Q: The target is a single-stranded DNA binding protein from Wphvirus, or possibly one domain of it.

Target sequence: MLQIVDNENNEGTLTITDAGDRLKFKVSDNNTDEQYSIKLGYKKLKKLSDKLTAFLNADESDIEDGTSIIIEKKTKFLEVEISYVDLGFVVGTMDGSRQGDWEVLTVQHHHIESIVKEIDDKLISLEEDLLNV

The starting design, a 71-residue minibinder: MSEPERLRLRRILRDQKMAKMRPARARRRALKLQRKNVGGIDPGIEAAIEAVKDEIFDIFDDFERAKAALN

Backbone model:
């Protein structure tokens, strides 16, 4: 389990937990009790890890502030809004082709390093399971 | 335009976006807290939340248009 609290006002929390063959991402607001979660399997975890790793390795001049990494499922989405200064981490619902509702917290670059490590540890575990058969 | 100048202008645009986005997000949070405190469905609160959501989408759209104008 990885837990990241919004240090600016301690009002939001990202929680990453093991969910069998998936990893669960939850974003919550501590004041409103609003929360949203999404479970990602191997393919989407790999995509997310690759994109976040590319961001971590990018030169400052190659970072396009205000772009997003978006992972959509039928009824839920996860979004990471990229900025040179900080990042927005979002989980929410889909309403047809449009985002319905969501929660967000601000994370720092070092938090992204921890998130990538958590994802990559899960990916290694899933790959080892494949080899075990 | 030079790559350093393009990066500088994009950061300015992002800062302008966030200056609008932060108050909108704060209003949305306050409305969601009102919704929790009411304990039921209030059509006025729901309409206000939807209006702030539309405002947030407009801020993103304005930023994307401004960003595109840089090339």

Where does the binder sit?

A: Its two helices lie across an acidic surface of loops, strands and a short helix. The site includes target E34, E60, E64, D65, E81, D101 and E103, along with aromatic Y84 and W102 and basic R98. Every structure and outcome here is computed, with no laboratory measurement behind it.

Q: Each candidate is made from, and compared with, the best design so far: the incumbent. Binder K32, in helix 1, forms salt bridges with target E34, D101 and E103. Is binding impaired by K32L?

A: Yes, it is predicted to be impaired, and no reliable pose emerges. Leucine has no charge to offer this acidic cluster, which probably explains the loss.

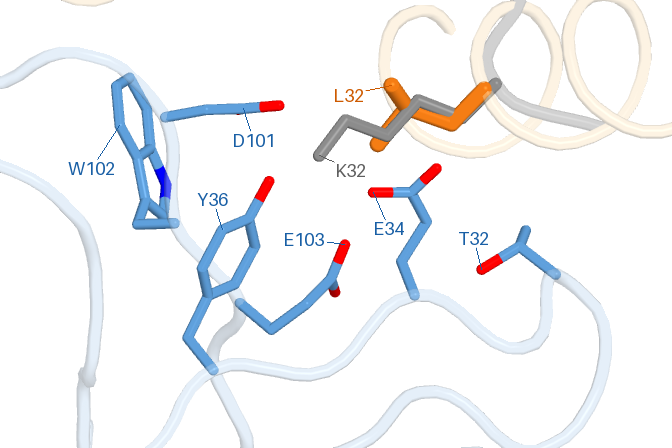
K32L laid onto the earlier pose, with the old side chain gray, the new one orange, and target residues including E34, D101 and E103 blue. Only one of the repeated predictions is pictured each time, with dashes for its possible hydrogen bonds; the description keeps to bonds found in a majority of the models.

Q: Binder R11, in helix 1, rests against target Y84 and pairs with E60. Is the design a worse binder after R11H?

A: Yes, it is predicted to bind worse, and its placement becomes uncertain. Histidine is shorter and mostly neutral, so it likely cannot sustain the salt bridge.

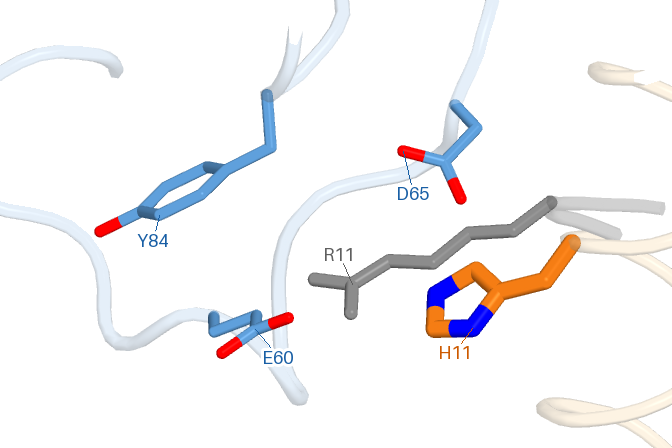
R11H with target E60, D65 and Y84.

Q: In helix 2, binder K53 touches target W102 and hydrogen-bonds to the G100 backbone, close to the like charge of R98. Does K53D show enhanced affinity over the incumbent?

A: No, predicted affinity is diminished, with no dependable pose. Aspartate could in principle attract target R98, but presumably gives up lysine's reach and backbone hydrogen bond.

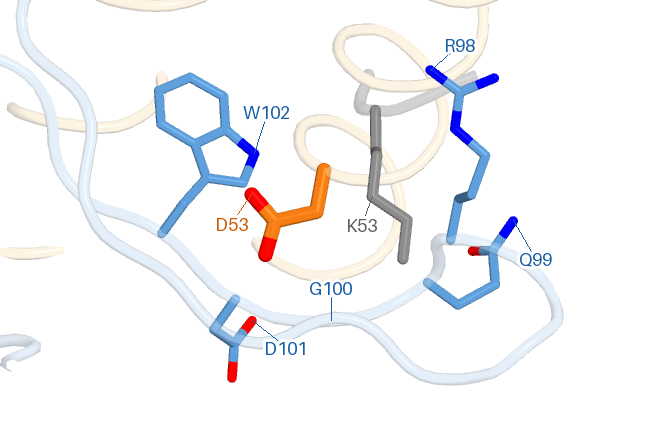
K53D with target R98, G100 and W102.

Q: Is binding impaired by K32Y, at the binder lysine facing target E34, D101 and E103?

A: Yes, modelled binding is impaired, and the binder's position is unresolved. Tyrosine can donate a hydrogen bond, but that seems a poor substitute for a positive charge.

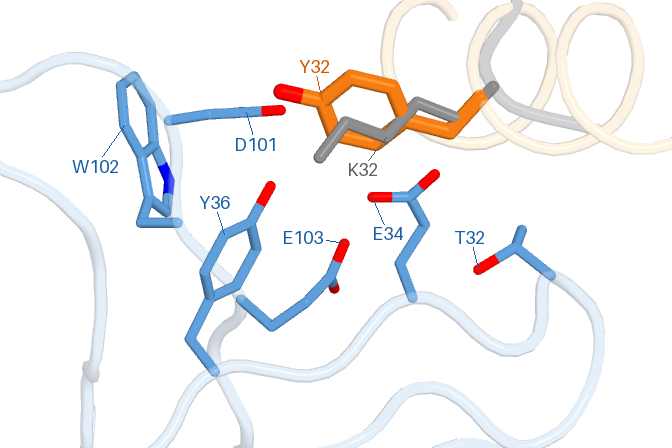
K32Y laid onto the earlier pose, near target E34, D101 and E103.

Q: Binder R28, in helix 1, pairs with target D101, lies against W102 and hydrogen-bonds to its backbone. Is the design a worse binder after R28L?

A: Yes, it is expected to bind worse. There is no trustworthy pose to inspect, but leucine can supply neither the salt bridge nor the hydrogen bond, a plausible cause.

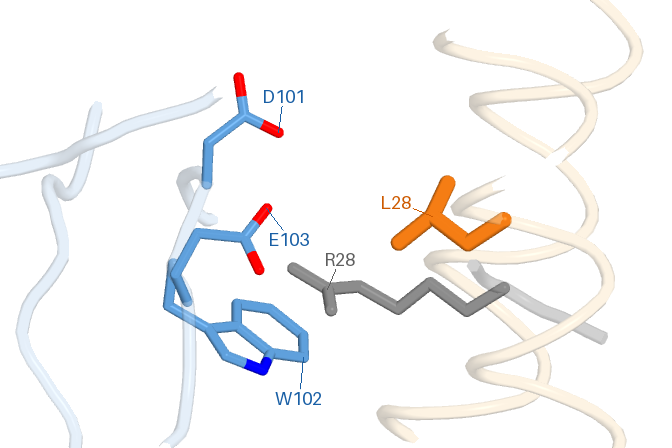
R28L with target D101, W102 and E103.

Q: Binder R25, also in helix 1, forms a salt bridge with target E81. Does R25L show enhanced affinity over the incumbent?

A: Yes, predicted affinity is enhanced, and this candidate becomes the incumbent. L25 settles against target W102, and covering that ring may be worth more than the salt bridge. Contacts also shift farther away: binder L7 gains target D62 and E64, while binder R11 loses its salt bridge to target E60.

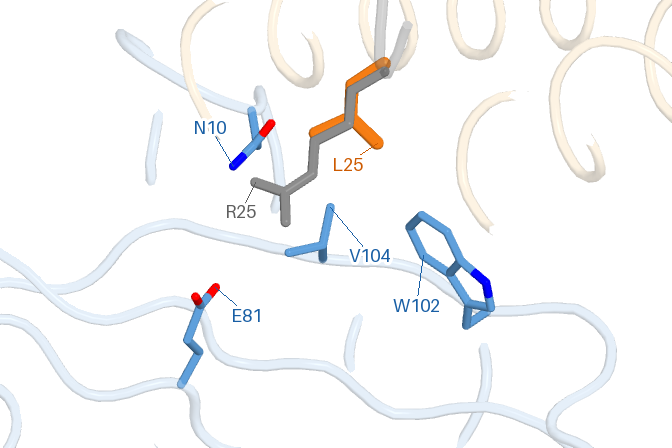
R25L with target E81, W102 and V104.

Q: With R25L carried forward, binder K32 pairs with target E34 and E103. Is binding impaired by K32N?

A: Yes, severely, according to the prediction, and no convincing pose remains. Asparagine is polar but short and neutral, suggesting that polarity alone does not satisfy these carboxylates.

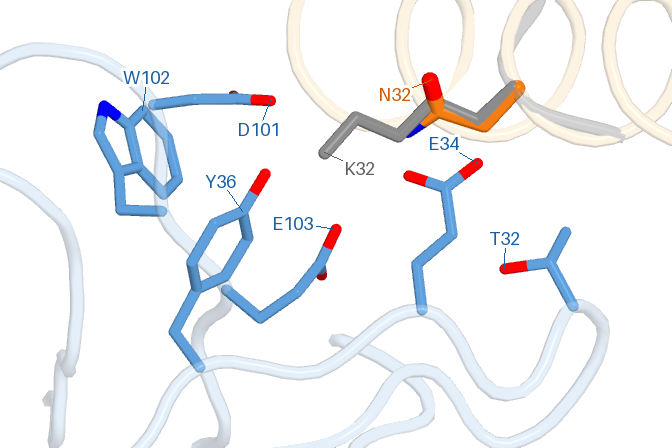
K32N laid onto the earlier pose, near target E34, D101 and E103.

Q: Binder R11 now hydrogen-bonds to the backbone of target E60 and lies against D65 and Y84. Is the design a worse binder after R11M?

A: Yes, it is predicted to bind far worse and cannot be placed reliably. Methionine is long and flexible too, so the missing ingredient is probably arginine's charged, hydrogen-bonding tip.

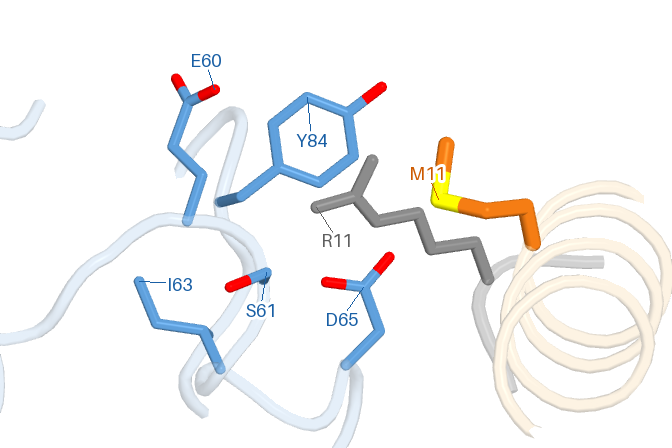
R11M with target E60, D65 and Y84.

Q: Binder L7, early in helix 1, touches target D62 and E64. Does L7Y show enhanced affinity over the incumbent?

A: No, computed affinity is diminished. Y7 meets target S61 instead, and binder R10 loses its hydrogen bonds to target T67 and the D65 backbone. The larger ring may displace this end of the helix.

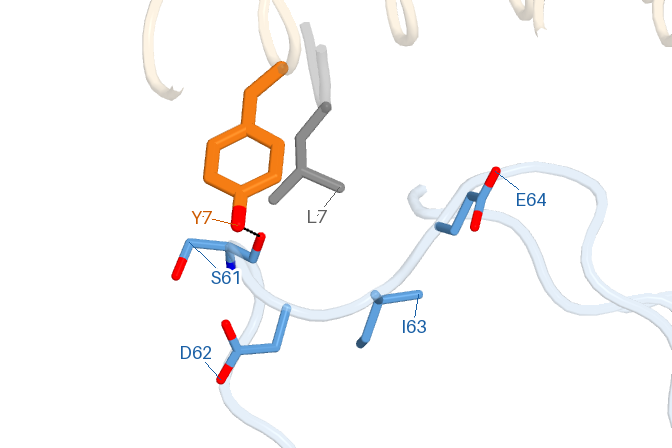
L7Y with target S61, D62 and E64.

Q: Is binding impaired by L7R, which puts a positive charge where that leucine meets target D62 and E64?

A: Yes, it is impaired in the prediction. R7 contacts target S61 and hydrogen-bonds to its backbone. Binder R10 and R11 gain salt bridges but lose their respective hydrogen bonds to target T67 and E60. As with tyrosine, a larger side chain seems to disturb the local fit.

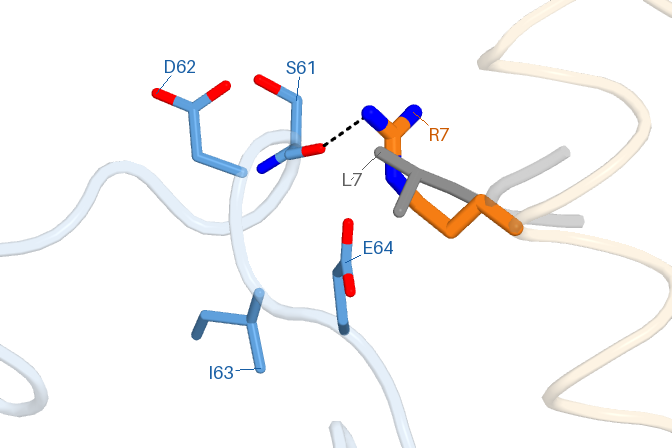
L7R with target S61, D62 and E64.

Q: Binder F60, in helix 2, makes no consistent contact with the target. Is the design a worse binder after F60N?

A: No, it is predicted to bind far better, and this is the new incumbent. N60 has no lasting target contact either, but nearby binder residues gain some: K53 hydrogen-bonds to the target's G100 backbone, F57 leans on target R98, and D58 forms a salt bridge with that arginine. Helix 2 may sit better, though the contacts do not reveal why.

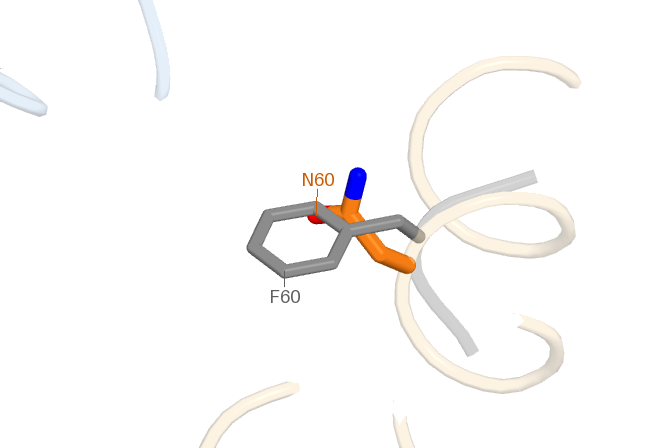
F60N, with no target residue close enough to draw.

Q: The incumbent now carries R25L and F60N. Binder R29, in helix 1, rests on target loop residue N10. Does R29N show enhanced affinity?

A: No, predicted affinity is greatly diminished, and the pose is uncertain. The N10 contact alone hardly explains so large a drop. Arginine's reach and charge near target E11 and D29 may also matter.

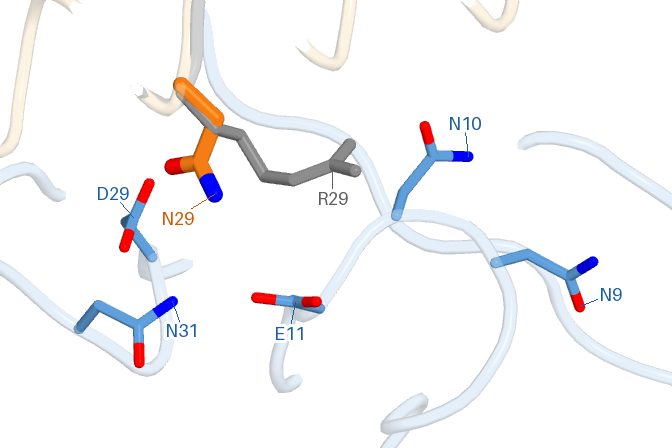
R29N laid onto the earlier pose, near target N10, E11 and D29.

Q: In this incumbent, binder K32 bridges to target E34, D101 and E103. Is binding impaired by K32N in this setting?

A: Yes, modelled binding is again badly impaired, with no settled pose. The gain from F60N apparently cannot make up for removing this charge.

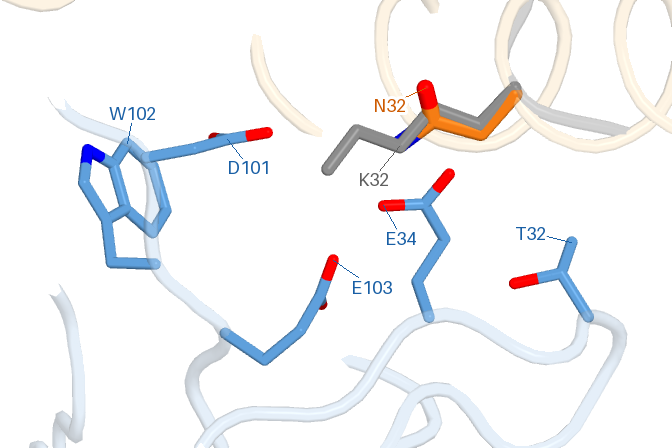
K32N laid onto the earlier pose, beside target E34, D101 and E103.

Q: Binder R14, in helix 1, forms salt bridges with target E81 and D86, touches D65 and hydrogen-bonds to S83. Is the design a worse binder after R14Y?

A: No, it is expected to bind better, so the mutation joins the incumbent. Y14 lies across target D65, G66 and S83 and hydrogen-bonds to E81. Binder R11 also gains a salt bridge to target D65, and binder D15 a hydrogen bond to target Y84. The ring probably fits this surface well while its hydroxyl preserves a polar link.

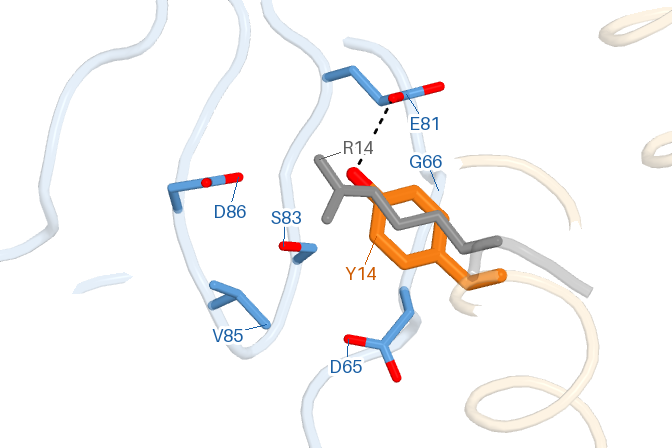
R14Y with target D65, G66, E81, S83 and D86.

Q: Binder N71, in the loop ending the chain, has no persistent target contact. Does N71Q show enhanced affinity over the incumbent?

A: No, predicted affinity is comparable, and the incumbent stays. Q71 likewise finds no regular partner, as seems reasonable for a conservative mutation away from the interface.

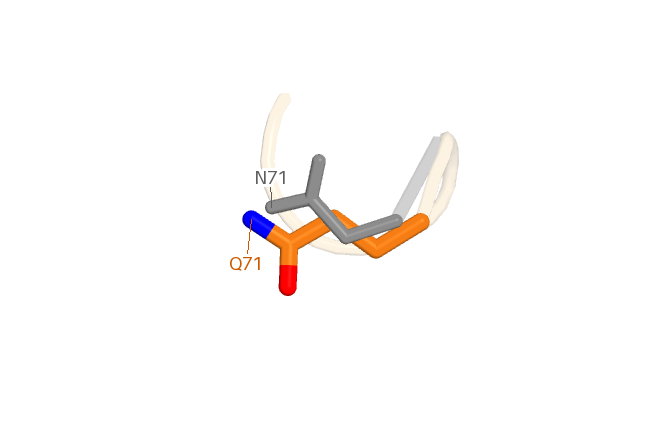
N71Q, with no target residue near enough to show.

Q: Binder R11 now pairs with target D65, touches Y84 and hydrogen-bonds to the E60 backbone. Is binding impaired by R11L?

A: Yes, the predicted loss is large. L11 only grazes target D65. Binder L7 also loses target D62 and E64, and binder Y14 loses its hydrogen bond to target E81, suggesting that the arginine helps hold this whole stretch in place.

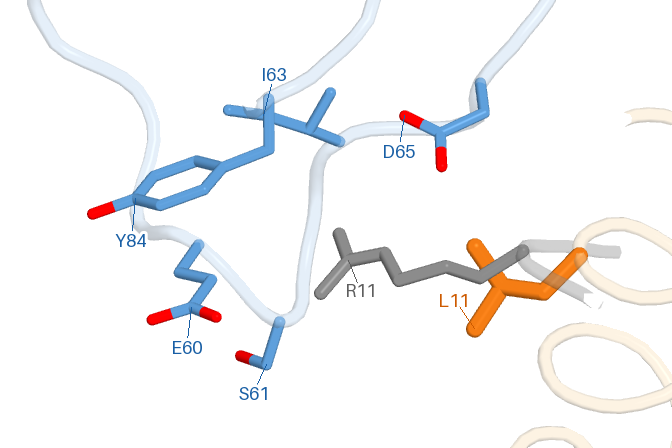
R11L with target E60, D65 and Y84.

Q: Binder R28 now bridges to target D101 and E103, while lying against W102 and bonding to its backbone. Is the design a worse binder after R28Y?

A: Yes, it is computed to bind worse. Y28 keeps the packing and backbone bond at target W102 and hydrogen-bonds to D101, but the salt bridges are gone. Together with R28L, this suggests that the position needs charge as well as packing.

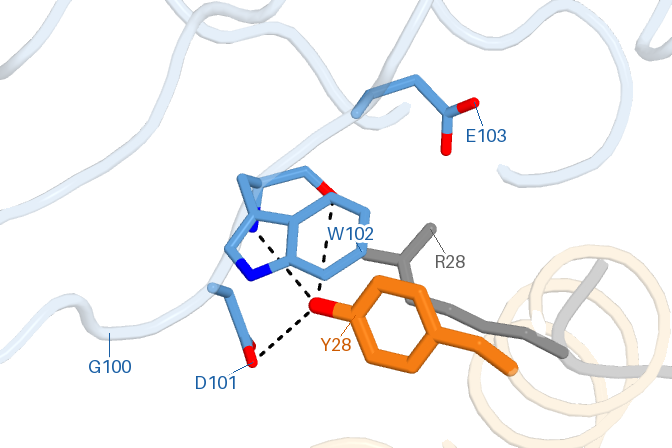
R28Y with target D101, W102 and E103.

Q: R11K keeps the charge where the binder's arginine meets target E60, D65 and Y84. Does this candidate show enhanced affinity over the incumbent?

A: No, predicted affinity is diminished. K11 merely brushes target D65 and Y84, without the bond to the E60 backbone. Charge alone seems insufficient here, and arginine's longer reach and flat, hydrogen-bonding guanidinium group probably matter too.

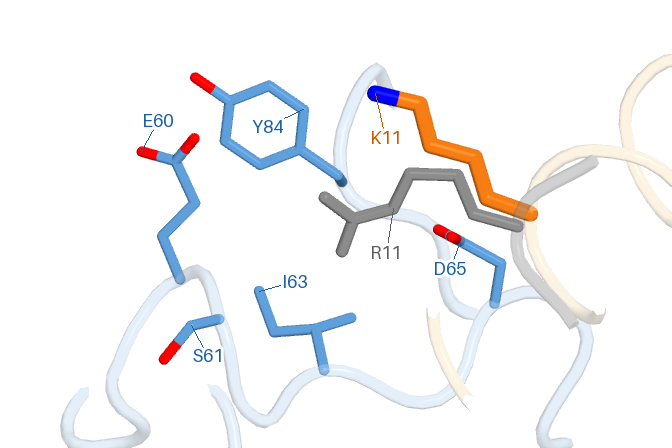
R11K with target E60, D65 and Y84.

Q: Which design ranks best overall?

A: The one combining R14Y, R25L and F60N. It is predicted to bind far better than the start, and its interface is modelled with confidence.

Its sequence: MSEPERLRLRRILYDQKMAKMRPALARRRALKLQRKNVGGIDPGIEAAIEAVKDEIFDINDDFERAKAALN

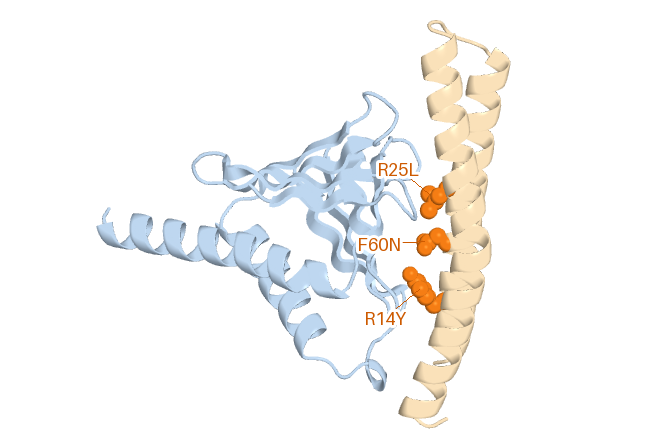
The final complex, with the target pale blue, the binder pale orange, and the side chains from R14Y, R25L and F60N as orange spheres.

Q: What does this target want from a binder?

A: The predictions favor long, positively charged side chains at particular places on helix 1. These are binder K32 facing target E34, D101 and E103; binder R28 at target D101, W102 and E103; binder R29 by target N10 and E11; and binder R11 among target E60, D65 and Y84. Every replacement tried at these positions fares worse, including lysine at 11.

Despite the site's acidity, they favor packing elsewhere: leucine at binder position 25 against target W102, tyrosine at 14 over target D65, G66 and S83, and leucine at 7 beside target D62 and E64. On helix 2, they favor keeping K53 by the target's G100 backbone, and prefer asparagine to phenylalanine at 60, apparently for an indirect reason.

They argue against neutral replacements at binder positions 11, 28, 29 and 32, aspartate at 53, and bulkier side chains at 7.